The target was the transposase IS200-like domain-containing protein.

Target sequence: MPPHRKTCTRFNDAGHAHSLTFSCFKCQVFLSRDRSRQWFVESIERALCKHRYHLWAYVVMPEHVHLLVRPTEDRYDISLFLQSMKTSVTRKAVGFAKREAPSFLTRMLDRQPNGEEHYRFSQRGGGYDRNITEPKTLWHEIDYIHANPVRRGLCERPEDWKWSSAADHADIRSGPLRIDFDSLPRTADG

Starting minibinder sequence: MLSPSARRFYRAFMDPATTDDELDALASNADDFFDALFDKAEELYESGGLDGPNLELFDEWFRRNFGPELEEFKDEFAALIALMIQQ

Computed backbone of the complex, before any changes:
């Protein structure tokens, strides 16, 4: 079921949770550094507050982000949430680039060789939105989100990845984003 | 040439006095800007980066798409692209 054609203003009906997977343009460049992941965390937090979403799970991977969110209101627009987050992240990136602009620009101009290795960074268009209405599917999605760093070989256990809600769900430590546990459905038959 | 609304978004985006809430009010006009940013970054990444020959082409492309009133923000746009395509 291809989700993304020209899906525009409404992604779902009231009461749905959303599993959002998105690769910001060149997420490998943005998300490969701790400072860029921190920008995303701050921007996600702002967007959650502004647009009134509960956060149930997340992971910030080197090349993409998974969020599991639930709007607190019946009327909402996932596109506006994503736009707010993208705008905020990009603005933090611009602020950093402006402070480093002569250094980065000079370094780029002095780099004579092409590395001969051109990557295809053609993933754009905003990502993927999946509606979740059943508790079994919800808990499977949470596990899937948390397993991402292990599948990528970044850590041995899901809770070891700093940029994830896995440690929050395991009640081991608080990650960089707060999880709204009170709003989560109880186990499988919530 | 980007639409007038996309160019207004970029001017506001680059103004440090513009709040994030004010930018959110303009967000529906942002798609053309982000598409242009991402498309140019991809093109430059595939062509070896923002070097001397590509910089001249970039200057011309920027003027054509953003117009003379946004020329003062060209270097910031170039720095953002350089950050996006590094490594």
């Amino acid at each position: 079921m291809p989700p993304h054609r020209k899906t525009c203003t409404r992604f779902n009906d009231a009461g749905h949770a959303h599993s959002l997977t998105f690769s910001c343009f060149k997420c490998q460049v943005f998300l490969s550094r701790d400072r860029s992941r921190q920008w995303f965390v701050e921007s996600i937090e702002r967007a959650l507050c502004k647009h009134r979403y509960h956060l149930w799970a997340y992971v910030v991977m080197p090349e993409h982000v998974h969020l599991l969110v639930r709007p607190t209101e019946d009327r909402y627009d996932i596109s506006l949430f994503l736009q707010s987050m993208k705008t905020s992240v990009t603005r933090k990136a611009v602020g950093f680039a402006k402070r480093e602009a002569p250094s980065f620009l000079t370094r780029m101009l002095d780099r004579q060789p092409n590395g001969e290795e051109h990557y295809r960074f053609s993933q754009r268009g905003g990502g993927y939105d999946r509606n979740i209405t059943e508790p079994k599917t919800l808990w499977h999605e949470i596990d899937y989100i948390h397993a991402n760093p292990v599948r990528r070989g970044l850590c041995e256990r899901p809770e070891d990845w700093k940029w994830s809600s896995a440690a929050d769900h395991a009640d081991i430590r608080s990650g960089p984003l707060r999880i709204d546990f009170d709003s989560l459905p109880r186990t499988a038959d919530g | 040439m980007l639409s007038p609304s996309a160019r207004r978004f970029y001017r506001a985006f680059m103004d440090p006095a513009t709040t994030d809430d004010e930018l959110d009010a303009l967000a529906s006009n942002a798609d053309d800007f982000f598409d242009a940013l991402f498309d140019k970054a991809e093109e430059l990444y595939e062509s070896g980066g923002l070097d001397g020959p590509n910089l001249e082409l970039f200057d011309e492309w920027f003027r054509r798409n953003f117009g003379p009133e946004l020329e003062e923000f060209k270097d910031e746009f170039a720095a953002l692209i350089a950050l996006m395509i590094q490594q």

All structures and binding outcomes here were predicted from modeled complexes, not measured.

The first variant combined D20K and E46S. Binder Asp20 had formed salt bridges with the target's Arg46 and Arg91, and binder Glu46 with its Arg120. Binding dropped sharply, per model, and the complex was too uncertain for new contacts to be read. Removing both acids and placing a lysine beside arginines probably spoiled the charge pairing, although neither mutation could be blamed alone.

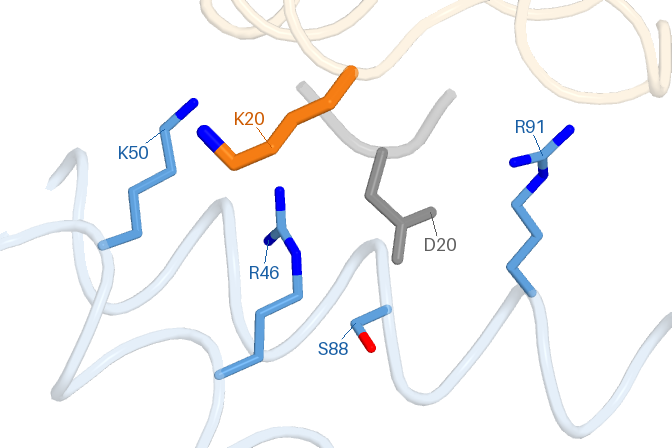
D20K is overlaid on the earlier pose, with the old side chain gray, the new one orange and target Arg46, Lys50, Ser88 and Arg91 blue. These views use one predicted model apiece and draw its polar contacts as dashes; the text goes by what most predictions agree on, which may be fewer bonds.

F38V shortened a side chain on the binder's third helix that had rested against target Phe25 and Lys86. Introducing it lowered predicted binding. Valine kept the Phe25 contact but lost Lys86, and elsewhere the binder parted from target Leu109 and Phe30. It seemed to give up reach without supplying any interaction in return.

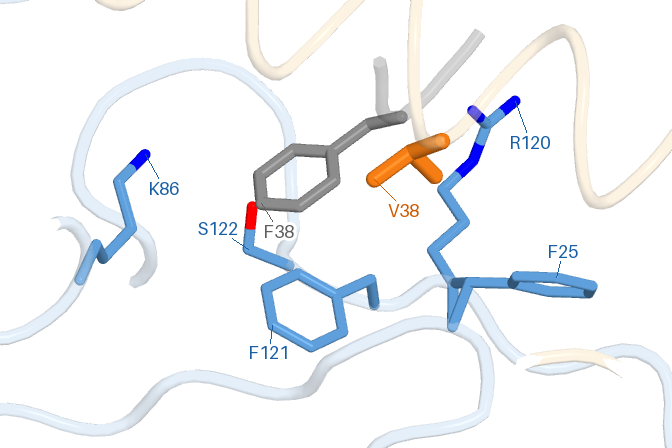
F38V is shown with target Phe25, Lys86 and Phe121.

F34T and A79V came together. Binder Phe34 had lain against target Lys86 and Thr90, and binder Ala79 against target Ala97 and Ala101. The substitutions greatly reduced predicted affinity, leaving no reliable picture of the interface. Threonine may have been too small to replace the ring, or valine too bulky for a close approach between helices.

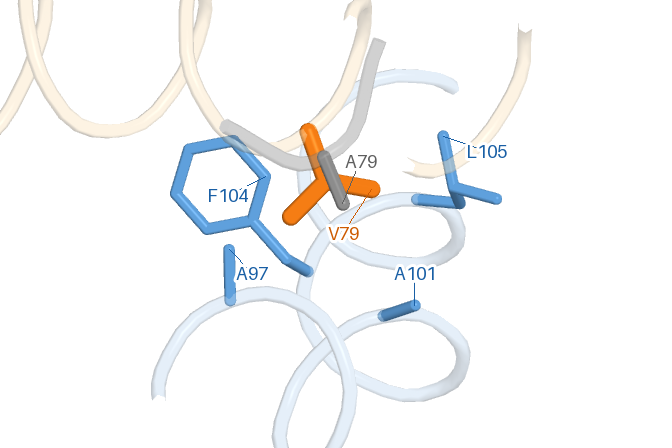
A79V appears beside target Ala97, Ala101, Phe104 and Leu105.

L83A trimmed a leucine on the binder's fifth helix that had nestled among target Trp39, Ala93, Phe96 and Phe104. The change decreased computed affinity. The variant could not be placed with confidence, but a lone methyl group presumably left this largely aromatic pocket underfilled.

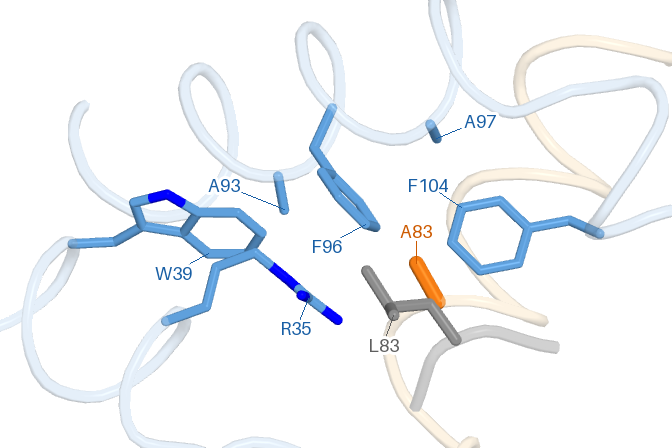
L83A is drawn among target Trp39, Ala93, Phe96 and Phe104.

F34V, made alone, replaced the binder ring that had covered target Lys86 and Thr90. The variant was predicted to be a far worse binder than the working design, which was still the starting sequence. No dependable contacts emerged. Since valine is also nonpolar, the result suggested that this site needed the size or flat shape of phenylalanine.

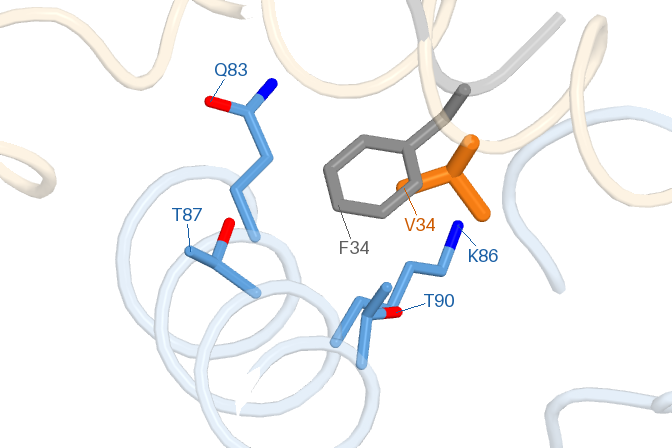
F34V is shown near target Gln83, Lys86, Thr87 and Thr90.

E42Q was tried with Q87Y. Binder Glu42 had leaned on target Phe25 and Lys26, while the binder's terminal Gln87 had only grazed target Arg33. Modeled binding fell. Gln42 now met target Phe121, and Tyr87 reached target Val29 and His118. Elsewhere the binder added contacts with target Phe30 and Met108 and lost one with Leu109. These shifts did not clearly explain the decline.

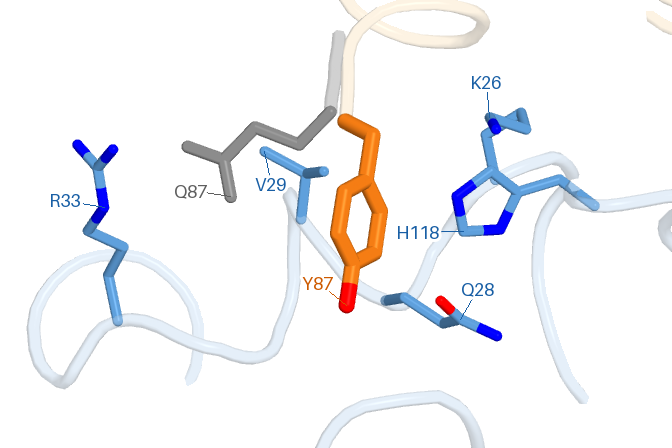
Q87Y appears with target Val29, Arg33 and His118.

F13T and L80Q made two nonpolar binder positions polar. Phe13 had touched target Thr87, Thr90, Arg91 and Val94, with a backbone hydrogen bond to Arg91, and Leu80 had sat against target Ala93 and Val94. Introducing the pair lowered predicted binding severely, and no trustworthy arrangement resulted. Both mutations plausibly stripped hydrophobic cover from the area around target Val94.

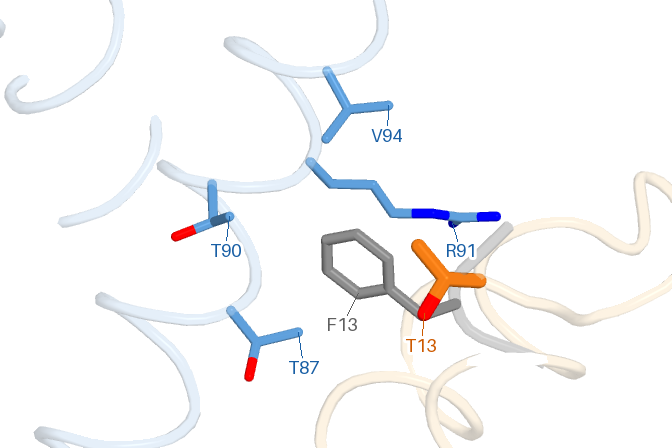
F13T is superimposed on the earlier pose beside target Thr87, Thr90, Arg91 and Val94.

F13Q replaced the same binder ring, this time alongside D31Y, which removed an aspartate that had hydrogen-bonded to target Gln83. The substitutions strongly reduced expected affinity. The binder's placement was again unresolved. A polar side chain at position 13 was a reasonable suspect, though both variants that tested one carried a second mutation.

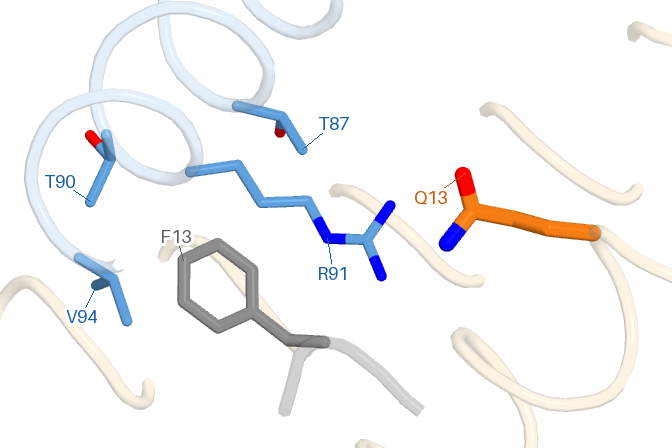
F13Q is laid onto the earlier pose with target Thr87, Thr90, Arg91 and Val94.

D20Y and Q86E altered opposite ends of the binder's sequence. Asp20 had paired with target Arg46 and Arg91, whereas Gln86 had merely brushed target Val29, Arg33 and Phe104. Together the changes increased predicted affinity, and this variant became the working design. Tyr20 lay against target Arg46, Ser88 and Arg91, with a backbone hydrogen bond to Arg46. Glu86 formed a salt bridge with target Arg33 and rested on Phe104. Aromatic rings sit well against arginine, so the tyrosine may have made up for the lost charge while the glutamate added an anchor. Their shares could not be separated.

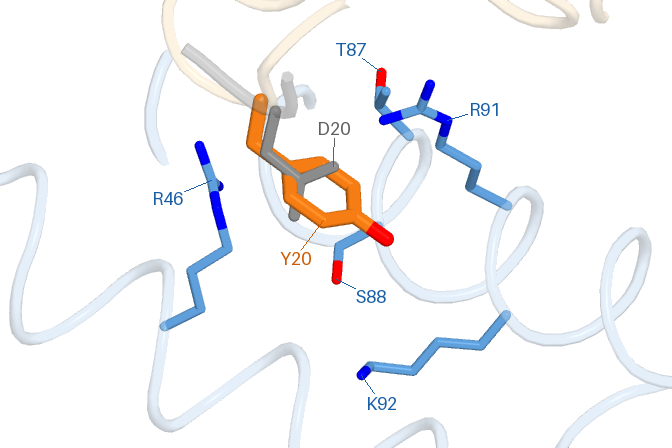
D20Y is shown among target Arg46, Ser88 and Arg91.

A27L and A82L enlarged two binder alanines, which had touched target Gln83 and Met108, respectively. The variant was modeled as a worse binder than the new working design. Both leucines kept those partners, with Leu27 adding the target's Leu80 and Ser84, and Leu82 adding its Phe104. Other contacts shifted, including losses at target Val29 and Phe30. The added packing did not account for the result, unless the bulk had unsettled the fit elsewhere.

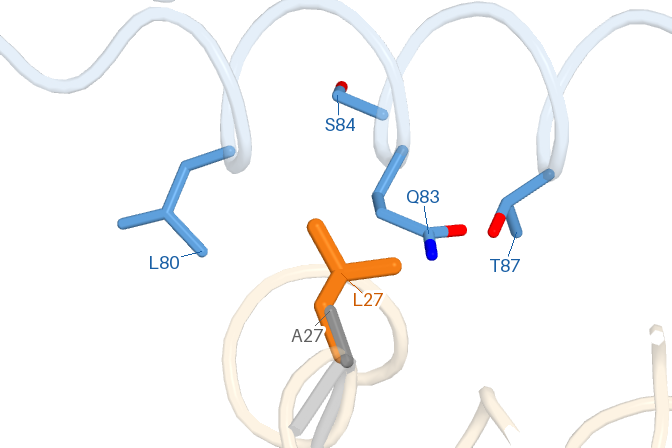
A27L is drawn beside target Leu80, Gln83, Ser84 and Thr87.

Y45Q was paired with E76W. Binder Tyr45 had contacted target Phe121, and binder Glu76 had lain alongside target Lys98. Binding fell steeply, per model, with no credible bound geometry. Losing an aromatic contact could have been responsible, as could exchanging an acid near a lysine for a bulky tryptophan.

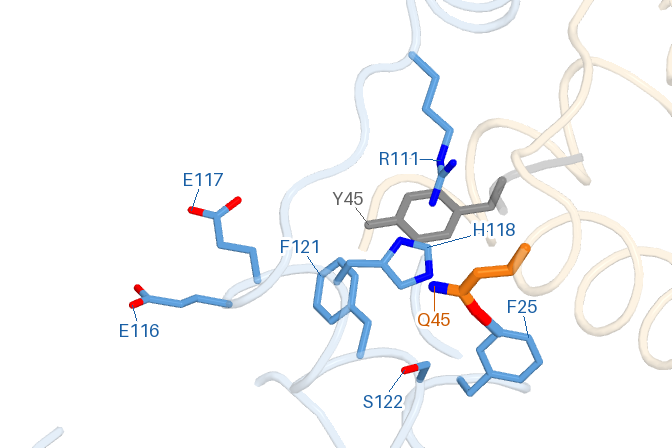
Y45Q appears with target Phe25, Arg111, His118 and Phe121.

L80P put proline into the binder's fifth helix, where leucine had met target Ala93 and Val94. Introducing it greatly lowered computed binding, and the interface could not be defined. Proline lacks the backbone amide hydrogen that a helix uses, so it probably distorted this segment as well as removing the leucine's packing.

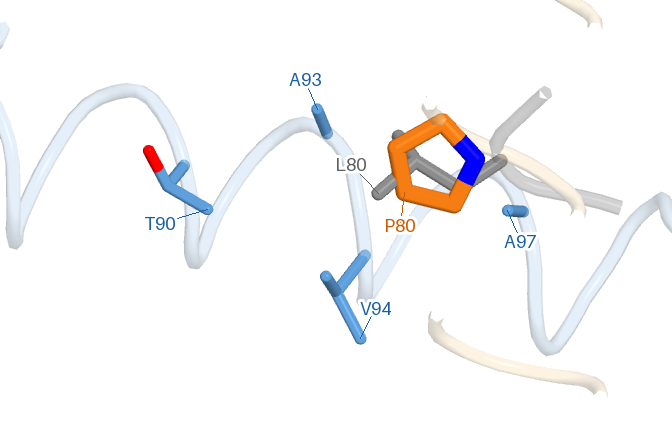
L80P is shown facing target Thr90, Ala93, Val94 and Ala97.

L23Y and A30Y added two large rings to the binder. Leu23 had fitted against target Thr87 and Arg91, and Ala30 had scarcely reached target Gln83. The substitutions cut predicted affinity by a wide margin. Without a reliable structure, crowding against the target helix by either tyrosine remained only a plausible explanation.

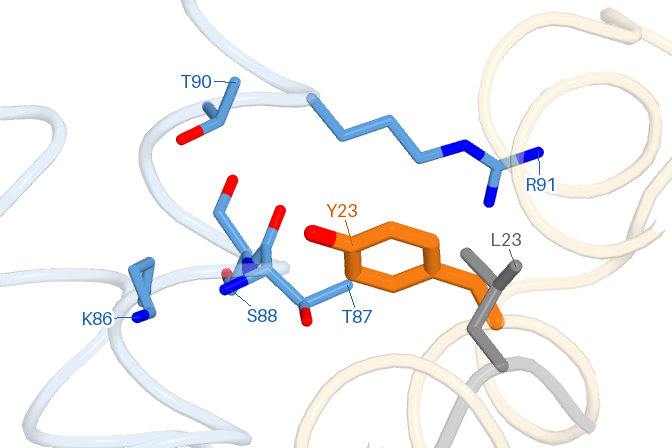
L23Y is overlaid on the earlier pose near target Thr87, Thr90 and Arg91.

F34Y and E42Y came next. In the working design, Phe34 had touched target Lys86, Thr87 and Thr90, and Glu42 had touched target Phe121. The changes decreased modeled affinity drastically. Tyr34 stayed against target Lys86 and Thr90 and hydrogen-bonded to the side chain and backbone of Thr87, while Tyr42 only skimmed target Lys26. Binder Asp39 gained a salt bridge to target Arg124, but binder Tyr45 lost target Phe121 and binder Met84 lost target Val29. Burying a hydroxyl may have cost more than its hydrogen bonds repaid, or the lost packing may have mattered more.

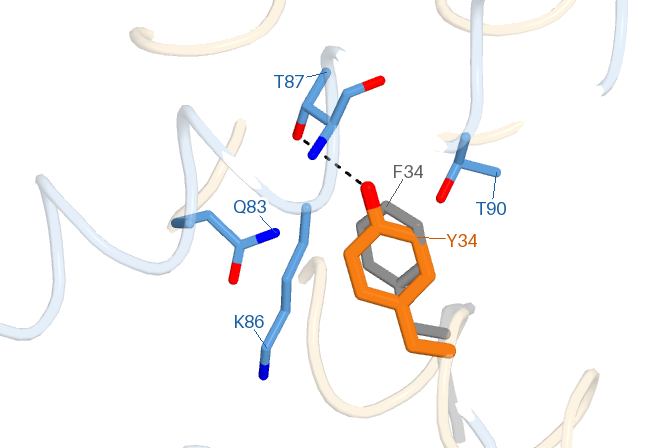
F34Y is drawn with target Gln83, Lys86, Thr87 and Thr90.

A27Y and F38D added one ring to the binder and removed another. Ala27 had contacted target Gln83, and Phe38, in this background, target Lys26 and Phe30. The variant was predicted to be a better binder than the working design and replaced it. Tyr27 lay along the target's Leu80 and Gln83 and hydrogen-bonded to its Asp77. Asp38 touched target Phe25 and Lys26 and hydrogen-bonded to the Lys26 backbone. Unlike the earlier valine, aspartate offered a polar interaction beside a lysine, which may have offset the missing ring. Alternatively, Tyr27 may have supplied the whole gain.

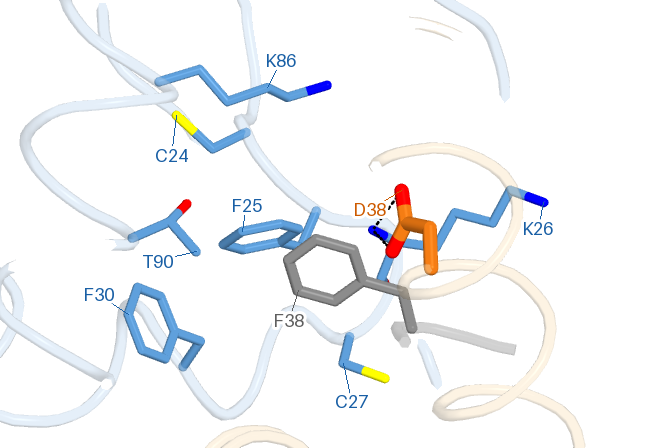
F38D appears among target Phe25, Lys26, Phe30 and Lys86.

F13L exchanged the binder ring that had spanned target Thr87, Thr90, Arg91 and Val94 for a smaller nonpolar side chain. Binding rose, per model, and the mutation was kept. Leu13 retained all those partners but Thr87, along with the backbone hydrogen bond to Arg91. Binder Phe9 picked up target Thr87, and the backbones of binder Ala12 and Met14 bonded to target Arg91 and Lys98, respectively. Meanwhile binder Leu23 lost target Thr87, and binder Tyr27 lost target Asp77 and Leu80. Leucine probably preserved hydrophobic cover that threonine and glutamine could not, while letting the first helix settle more favorably.

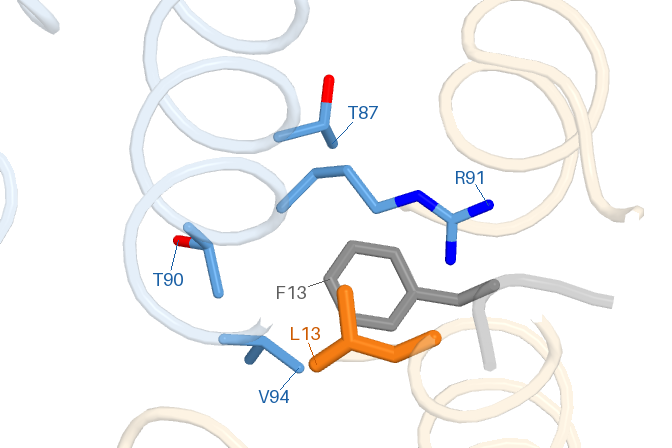
F13L is shown against target Thr87, Thr90, Arg91 and Val94.

This variant was the best overall. It carried F13L, D20Y, A27Y, F38D and Q86E, had a confidently modeled interface, and was predicted to bind far better than the starting design.

Final sequence: MLSPSARRFYRALMDPATTYDELDALYSNADDFFDALDDKAEELYESGGLDGPNLELFDEWFRRNFGPELEEFKDEFAALIALMIEQ

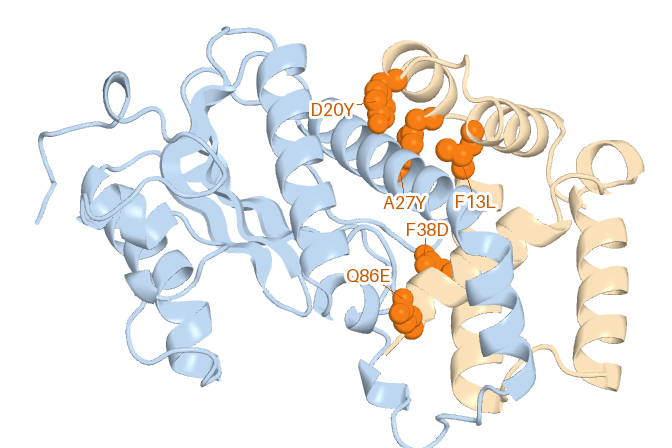
The whole final complex shows the target in pale blue, the binder in pale orange and the side chains that differ from the start as orange spheres.

Taken together, the predictions favored a binder with closely fitted nonpolar side chains along the target surface from Lys86 to Phe104. Single mutations gave the clearest evidence, supporting phenylalanine at binder position 34 and leucine at 13, 80 and 83, although the proline at 80 may have tested the helix more than the side chain. Keeping binder Leu23, Tyr45 and Glu76, and the small alanines at 30, 79 and 82, was supported only by paired mutations.

Around that core, the predictions favored acids and tyrosines facing the target's many basic residues. In the final model, binder Asp21 and Asp24 paired with target Arg46 and Lys50, binder Glu86 paired with target Arg33 and Arg35, and binder Asp38 bonded to the backbone of target Lys26. Binder Tyr20 lay against target Arg46 and Arg91, and binder Tyr27 against target Gln83, Lys86 and Thr87. Each tyrosine had arrived together with an acid, so the evidence applied to those pairs. The binder's backbone between Ala12 and Thr18 also held target Arg91 through hydrogen bonds.

The predictions disfavored shrinking binder positions 34 or 83 and putting proline in the fifth helix. With less certainty, they also disfavored polar residues at 13, lysine at 20, and tyrosine at 23 or 34. Extra contacts alone were a poor guide, since several variants gained them and still lost predicted affinity.